Recognition of a dinitrogenase cofactor biosynthesis domain by a nanobody

A histidine on a β-strand marks this site, offering a ring that can both pack against nonpolar groups and form hydrogen bonds. The target is a dinitrogenase iron-molybdenum cofactor biosynthesis domain-containing protein from the FCB group of bacteria, and the binder is a nanobody (VHH).

Target sequence: MKIAIPLVSGKLSSHFGHCDQFGIYEIEENKIVSTKMENPPGHEPGALPKWLKENSVTLVLAGGMGSRAQNLFESFGIHVSIGVPSWTPEEIVKAYLEDKLPIGDNICDH

Starting nanobody: EVQLVESGGGLVQPGGSLRLSCAASRFTSTFIIMYWVRQAPGKGLEWVSEIDLILGTTKYPDSVKGRFTISRDNAKNTLYLQMNSLRPEDTAVYYCAAGSYGKYRRENPEASPYRGQGTLVTVSS

Computed backbone of the complex, before any changes:
């Protein structure tokens, strides 16, 4: 399975669509087996979820995400976890796999 | 818009088994964890099992570990709880719930935005 994390300056971006890179982490047997840093496509509506599907991403860990983006991810069969803290992606993935990831509110619901 | 409906409750003798079902109208993209909680007469909600829909990992409190098994069928949008070696203290209304990670699923299960109306399990004697 693959996990994607939107990043700004090496940490999880607080807003899904406002990021300079995605960290893509491949997980096998509860371990990270591959990491990539990828530049996202342009800012067209729907471009990010489509691109992530094409990269075989199954889960996005995000700080904030609007409901329209959430609906698009659902249509592509991509799960989203919202309210993730702005940590480094390695810290986030490790905490997720260890069941220690703290989850806050969706900051984009305001 | 997402509905969760529990079923499969009933009267069972101590030592018996029961399988609960939770039908969801759909598994939405924000369902990362699904879980079962129960409320015994005169008591608060107690978390009794969970499953991570992404990793497939399961967790249980000591009170039910080894006796209860959570599972799911993604094609049917259904969560299950297999309860074996039932005891009188397992008597409760059982609820399924869904959400994301965080403290509210275990420490405050009433805060879940998605919870069904419950199914009663009575273990006689």
């Amino acid at each position: 399975m693959k996990i994607a994390i939107p990043l700004v300056s090496g940490k999880l971006s607080s807003h899904f669509g406002h990021c300079d890179q995605f960290g893509i982490y491949e997980i096998e047997e509860n371990k990270i087996v591959s990491t990539k840093m990828e530049n996202p496509p342009g800012h067209e509506p729907g471009a990010l979820p489509k691109w992530l599907k094409e990269n075989s991403v199954t889960l996005v860990l995000a700080g904030g995400m609007g409901s329209r983006a959430q609906n698009l991810f659902e249509s592509f069969g991509i799960h989203v976890s919202i309210g993730v803290p702005s940590w480094t992606p390695e810290e986030i993935v490790k905490a997720y796999l260890e069941d220690k990831l703290p989850i806050g509110d969706n900051i984009c619901d305001h | 818009e997402v509905q969760l409906v529990e079923s499969g409750g009933g009267l069972v003798q101590p030592g018996g088994s029961l399988r609960l079902s939770c039908a969801a109208s759909r598994f939405t993209s924000t369902f990362i964890i699904m879980y079962w909680v129960r409320q015994a007469p005169g008591k608060g909600l107690e978390w009794v099992s969970e499953i991570d829909l992404i990793l497939g990992t399961t967790k249980y409190p000591d009170s039910v570990k080894g006796r209860f098994t959570i599972s799911r069928d993604n094609a049917k949008n259904t969560l299950y709880l297999q309860m074996n070696s039932l005891r009188p203290e397992d008597t409760a209304v059982y609820y399924c719930a869904a959400g994301s990670y965080g403290k509210y699923r275990r420490e405050n299960p009433e805060a879940s935005p998605y919870r069904g109306q419950g199914t009663l399990v009575t273990v006689s004697s």

All structures and outcomes here are computed predictions, unverified by measurement. Residues are numbered sequentially along each chain, without an antibody numbering scheme. Each mutant is made from, and compared with, the working design, meaning the best so far. Its replacements carry forward only if it improves on that design.

1. F31P — predicted call: worse. Phe31, in the binder's CDR1, only grazes target His79, yet with proline there the nanobody has no reliable placement. Proline restricts the backbone and removes its amide hydrogen, so the cost may lie in the shape of the loop.

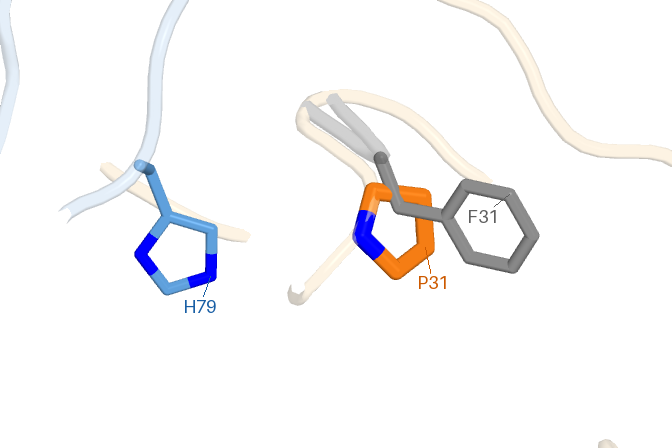
F31P beside target His79, with the mutant laid onto the earlier design's pose, the old side chain gray, the new one orange and the target blue. Dashes in these pictures mark polar contacts in a single prediction; the description keeps to bonds found in a majority of the models.

2. If the binder is edited by L55I, it is predicted to bind less strongly. Leu55 of CDR2 rests against target Met1, Tyr96 and Leu97, while the mutant finds no convincing fit. Isoleucine is just as large and similarly nonpolar but branches closer to the backbone, which suggests that this patch is sensitive to shape.

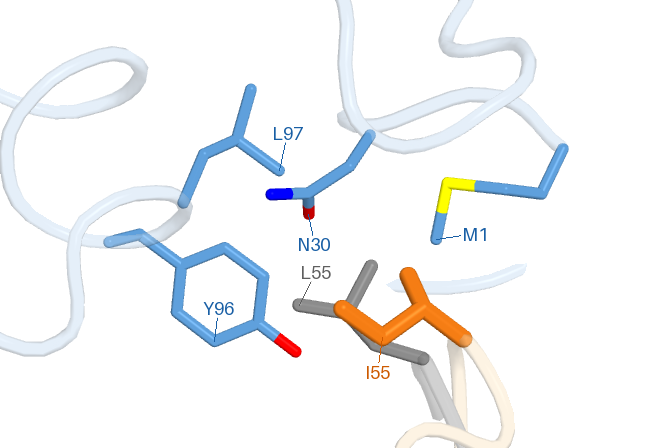
L55I with target Met1, Asn30, Tyr96 and Leu97.

3. Per the model, S100T probably impairs recognition of the target. Ser100 of CDR3 lies at the fringe of target Ser81, Ile82 and Ile103. Threonine keeps the hydroxyl and adds a methyl group that might crowd the loop, but the mutant's position is too uncertain to show this.

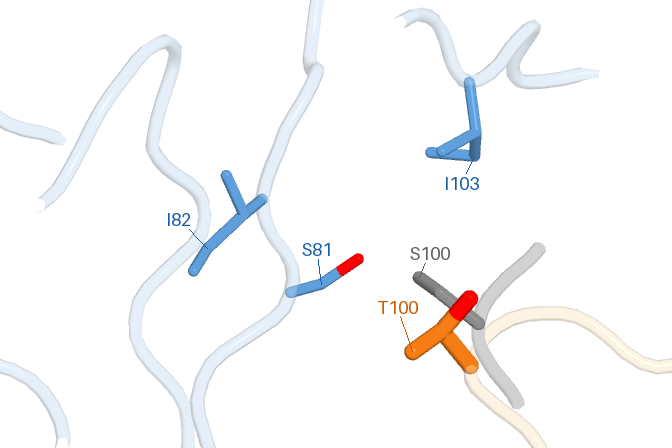
S100T with target Ser81, Ile82 and Ile103.

4. Y101G/R105S/R106V — predicted call: worse. In the binder's CDR3, Tyr101 leans on target Tyr96, while Arg105 and Arg106 form salt bridges with target Asp99. The mutant gives up the ring and both charges and has no dependable binding geometry. Any of these replacements could be responsible.

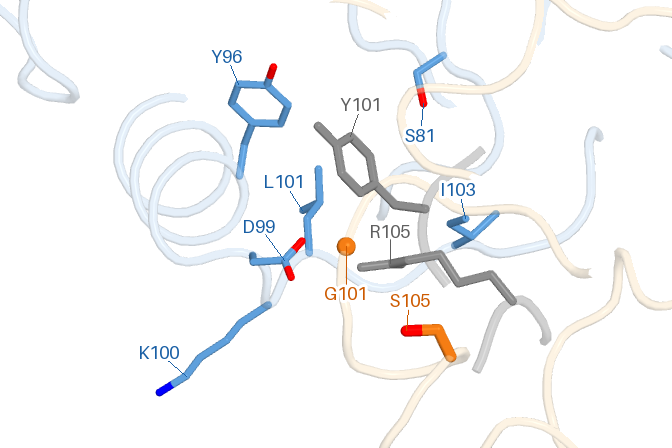
Y101G and R105S with target Ser81, Tyr96, Asp99, Lys100, Leu101 and Ile103.

5. With R26K/T30I/L55E, the binder is expected to hold the target less strongly. Beforehand, binder Arg26 pairs with target Glu74, binder Thr30 skims target Gln70, Val80 and Ile82, and binder Leu55 occupies its nonpolar patch. The mutant cannot be placed with confidence. A carboxylate on that patch is a plausible liability, though its effect cannot be separated from the others.

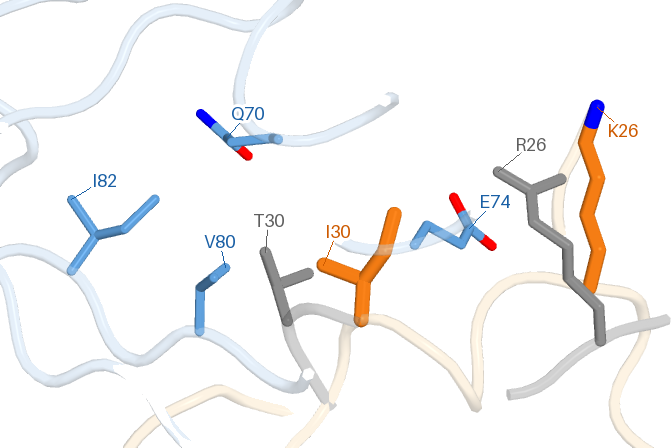
T30I and R26K with target Gln70, Glu74, Val80 and Ile82, the mutant laid onto the earlier design's pose.

6. According to the model, I32W probably weakens recognition. Ile32 of CDR1 sits against target His79, and with tryptophan no well-defined complex emerges. The indole may be too bulky to lie alongside the target strand.

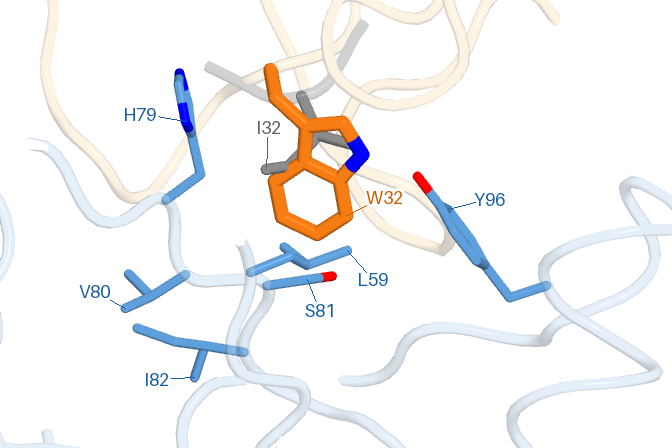
I32W with target Leu59, His79, Val80, Ser81, Ile82 and Tyr96, the mutant laid onto the earlier design's pose.

7. T28N — predicted call: far better. Either side chain at this CDR1 position only brushes target Glu74 and His79, but the neighboring binder residue, Phe27, now settles against target Glu74, Gly77 and His79. Binder Glu50 also ceases to lie near the like charge of target Asp99. Binder Tyr101 loses its packing with target Tyr96, and binder Arg105 its salt bridge to Asp99. The benefit thus appears indirect, arising from how the nanobody sits. This mutant becomes the working design.

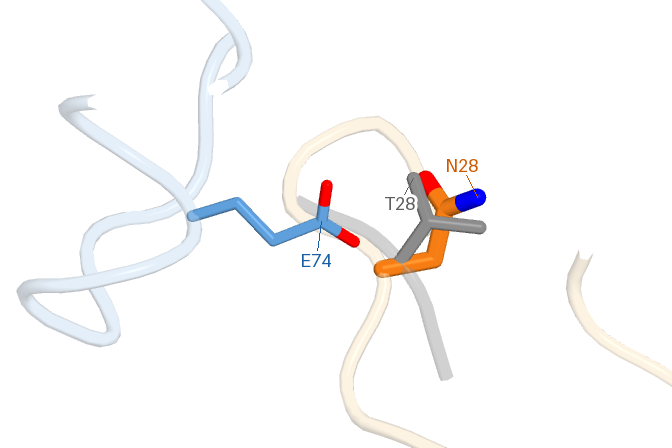
T28N with target Glu74.

8. If the binder is edited by Y104F, it is predicted to bind far less strongly. Tyr104 of CDR3 lies against target Ile103, whereas phenylalanine keeps no lasting contact with the target. Only a hydroxyl is removed, so that group may help position the ring or its loop.

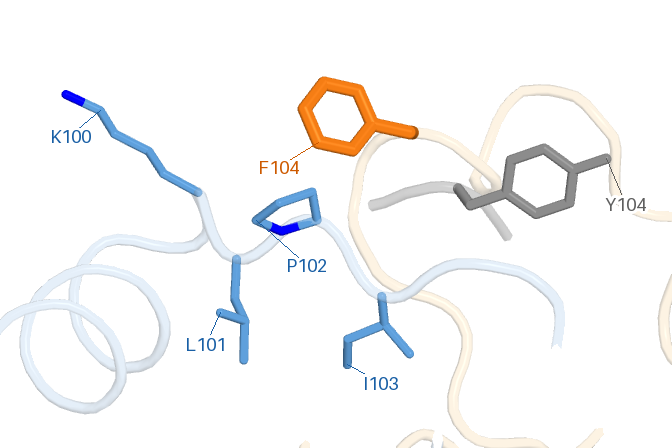
Y104F with target Lys100, Leu101, Pro102 and Ile103.

9. Per the model, N28T/I54L/L55K probably impairs recognition severely. Binder Thr28 hydrogen-bonds to target Glu74, and binder Leu54 keeps the packing with target Leu59 and His79 while adding Met1. Binder Lys55 touches target Tyr96 and bonds to its backbone, but lacks leucine's contacts with Met1 and Leu97. Elsewhere, binder Ser29 gains contacts with target Gln70 and Phe73, and binder Tyr101 trades packing with target Leu101 for a hydrogen bond to Tyr96, which loses its bond to binder Asp52. The disturbance around Tyr96 is a possible cause, although no replacement is isolated here.

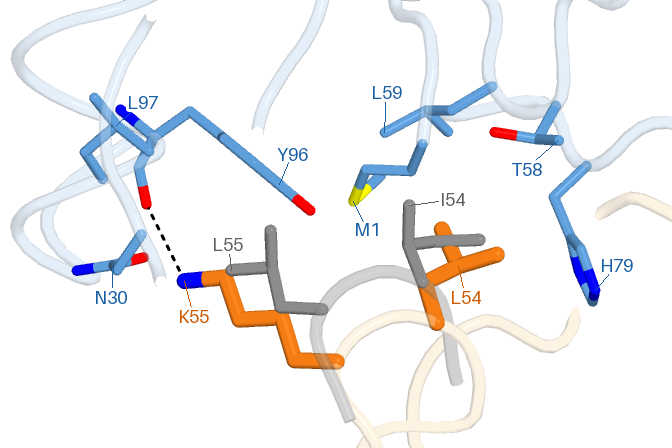
I54L and L55K with target Met1, Asn30, Thr58, Leu59, His79, Tyr96 and Leu97.

10. L55R — predicted call: worse. Binder Arg55 packs against target Tyr96 and hydrogen-bonds to its backbone and side chain, but abandons target Met1 and Leu97. The bond from binder Asp52 to Tyr96 again disappears, and new hydrogen bonds from binder Ser29 and Ser100 do not make up the deficit. Together with L55I, this suggests that leucine's nonpolar fit is worth more here than added polar contacts.

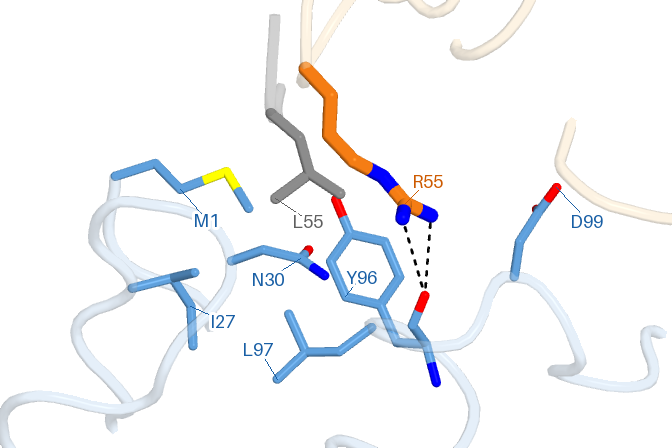
L55R with target Met1, Ile27, Asn30, Tyr96, Leu97 and Asp99.

11. With R26N, the binder is expected to bind much more weakly. Arg26 of CDR1 makes only glancing contact with target Glu74 in the working design, yet the mutant has no settled orientation. Losing a positive charge near that acid may matter, but the contact alone does not explain so large a drop.

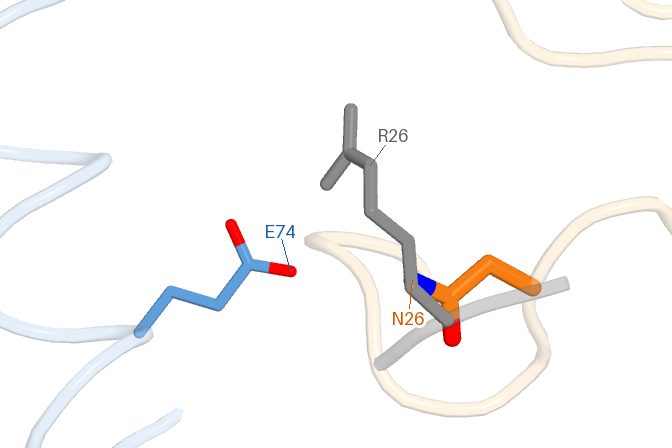
R26N with target Glu74.

12. In the model, D52E probably does great harm to recognition. Asp52 of CDR2 hydrogen-bonds to target Tyr96, and with glutamate the arrangement of the complex becomes uncertain. Since the charge is unchanged, the extra methylene presumably puts the carboxylate out of position.

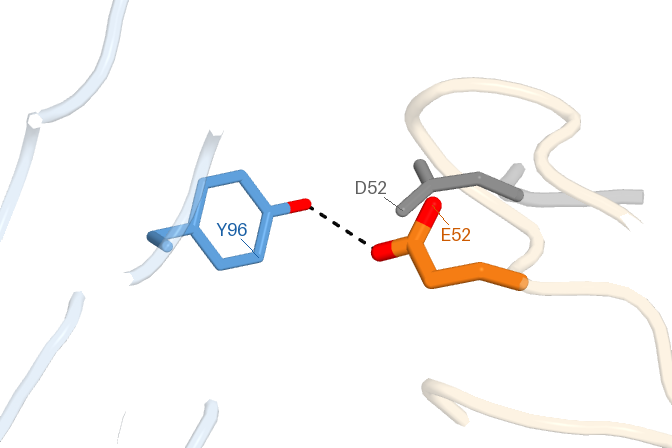
D52E with target Tyr96.

13. I33Y/L53I/Y101R — predicted call: better. Binder Tyr33 just reaches target Tyr96 and Asp99, where isoleucine makes no steady contact, and binder Ile53 meets target His79 as leucine does. Binder Tyr101 has hydrogen bonds along target Asp99, Lys100 and Leu101 and packing that extends to Ile103, all of which arginine exchanges for a light touch on Ile103. Meanwhile, binder Arg105 regains its salt bridge to target Asp99. Better charge pairing with this acidic region may outweigh the losses, but no single replacement can be credited. All three enter the working design.

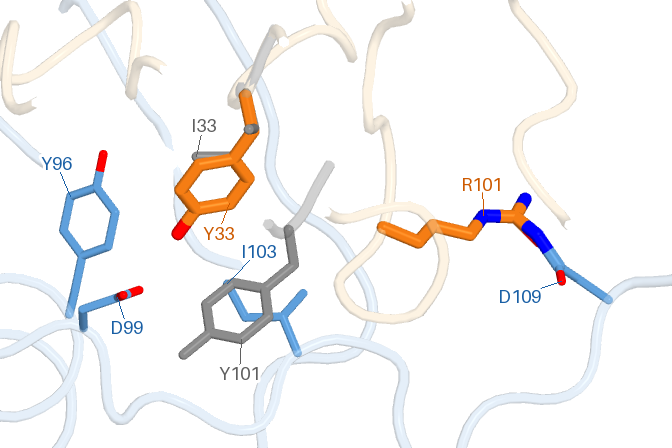
Y101R and I33Y with target Tyr96, Asp99, Ile103 and Asp109, the old binder laid onto the new pose.

14. If the binder is edited by I32Q, its predicted binding falls sharply. Binder Ile32 now rests on target Ser81, and the glutamine mutant yields no trustworthy placement. As tryptophan also fares poorly, the position seems to prefer a compact nonpolar side chain.

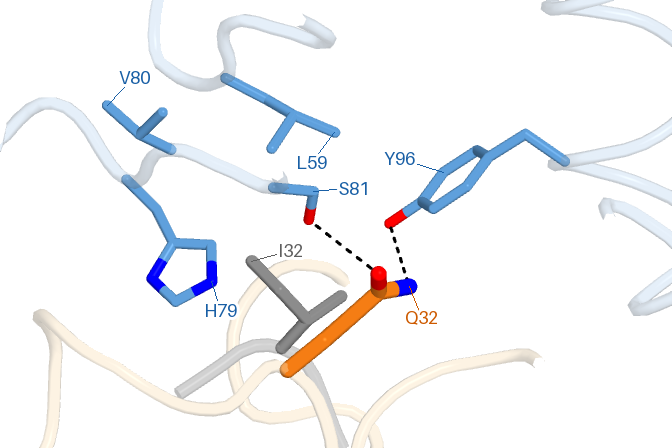
I32Q with target Leu59, His79, Val80, Ser81 and Tyr96.

15. Per the model, N28T probably enhances recognition. Binder residue 28 still scarcely meets target Glu74 and His79. However, binder Arg26 recovers its salt bridge to Glu74, and binder Arg101 gains packing and a backbone-to-backbone hydrogen bond with target Ile82. The opposite replacement helps in mutant 7, so the preference apparently depends on the surrounding sequence, in a way the residue's own contacts do not explain. Thr28 is carried forward.

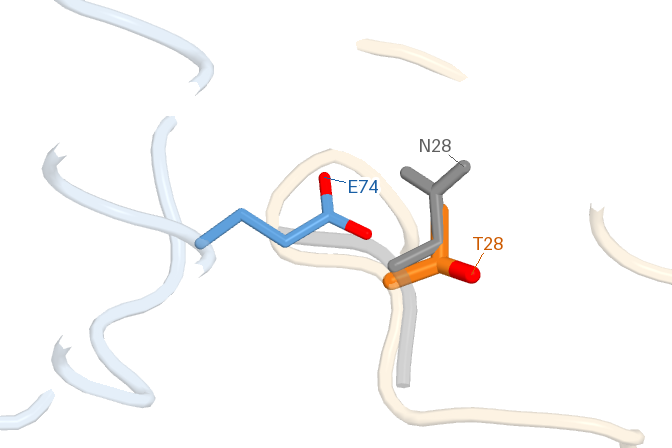
N28T with target Glu74.

16. F27H — predicted call: far worse. Phe27 of CDR1 spreads across target Glu74, Gly77, Ile78 and His79, whereas histidine merely grazes Glu74 and His79. The smaller, more polar ring probably covers this surface poorly. The change also reaches CDR3, where Arg101 leaves target Ile82 for target Ile103, and binder Lys103 loses its packing there.

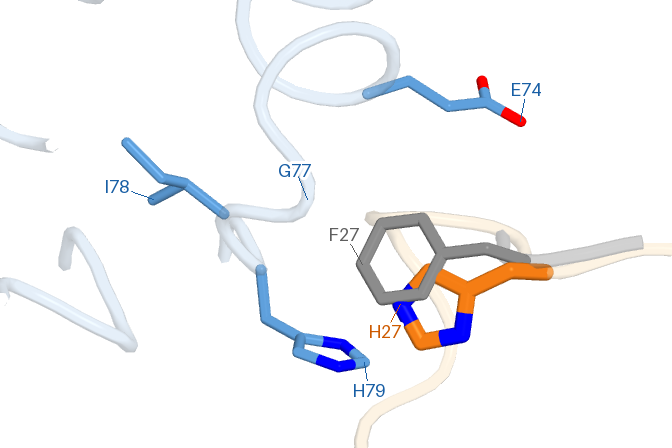
F27H with target Glu74, Gly77, Ile78 and His79.

The best design overall is mutant 15, which differs from the start by I33Y/L53I/Y101R. It is predicted to be far better than the starting nanobody, and its interface is modelled with confidence.

Final nanobody: EVQLVESGGGLVQPGGSLRLSCAASRFTSTFIYMYWVRQAPGKGLEWVSEIDIILGTTKYPDSVKGRFTISRDNAKNTLYLQMNSLRPEDTAVYYCAAGSRGKYRRENPEASPYRGQGTLVTVSS

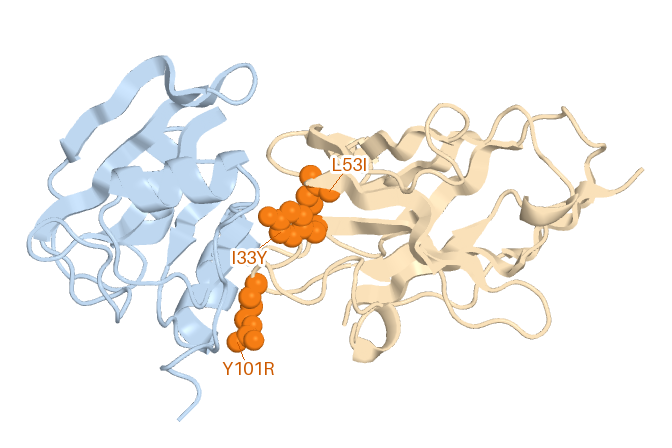
The whole final complex, with the target pale blue, the binder pale orange and the side chains that differ from the start as orange spheres.

The predictions favor a binder that surrounds target His79 with nonpolar side chains and bonds to the backbone of its strand. On the binder, Phe27 supplies an aromatic ring, Ile53 and Ile54 supply aliphatic packing, and Ser29 and Arg101 pair backbone to backbone with target Val80 and Ile82, respectively. At target Tyr96 and Leu97, the favored partners are a short carboxylate at binder position 52 and a leucine at 55. Around this core, positive side chains meet the target's acids: binder Arg26 with Glu74, Lys59 and Arg105 with Asp99, Arg101 with Asp109, and Lys103 with Asp105.

The predictions disfavor asparagine at binder position 26, histidine at 27, proline at 31, a bulky or polar residue at 32, and charge at 55. Even the conservative replacements D52E, L55I, S100T and Y104F carry a predicted cost. Position 28 shows no fixed preference between threonine and asparagine, and is best judged together with the rest of the binder.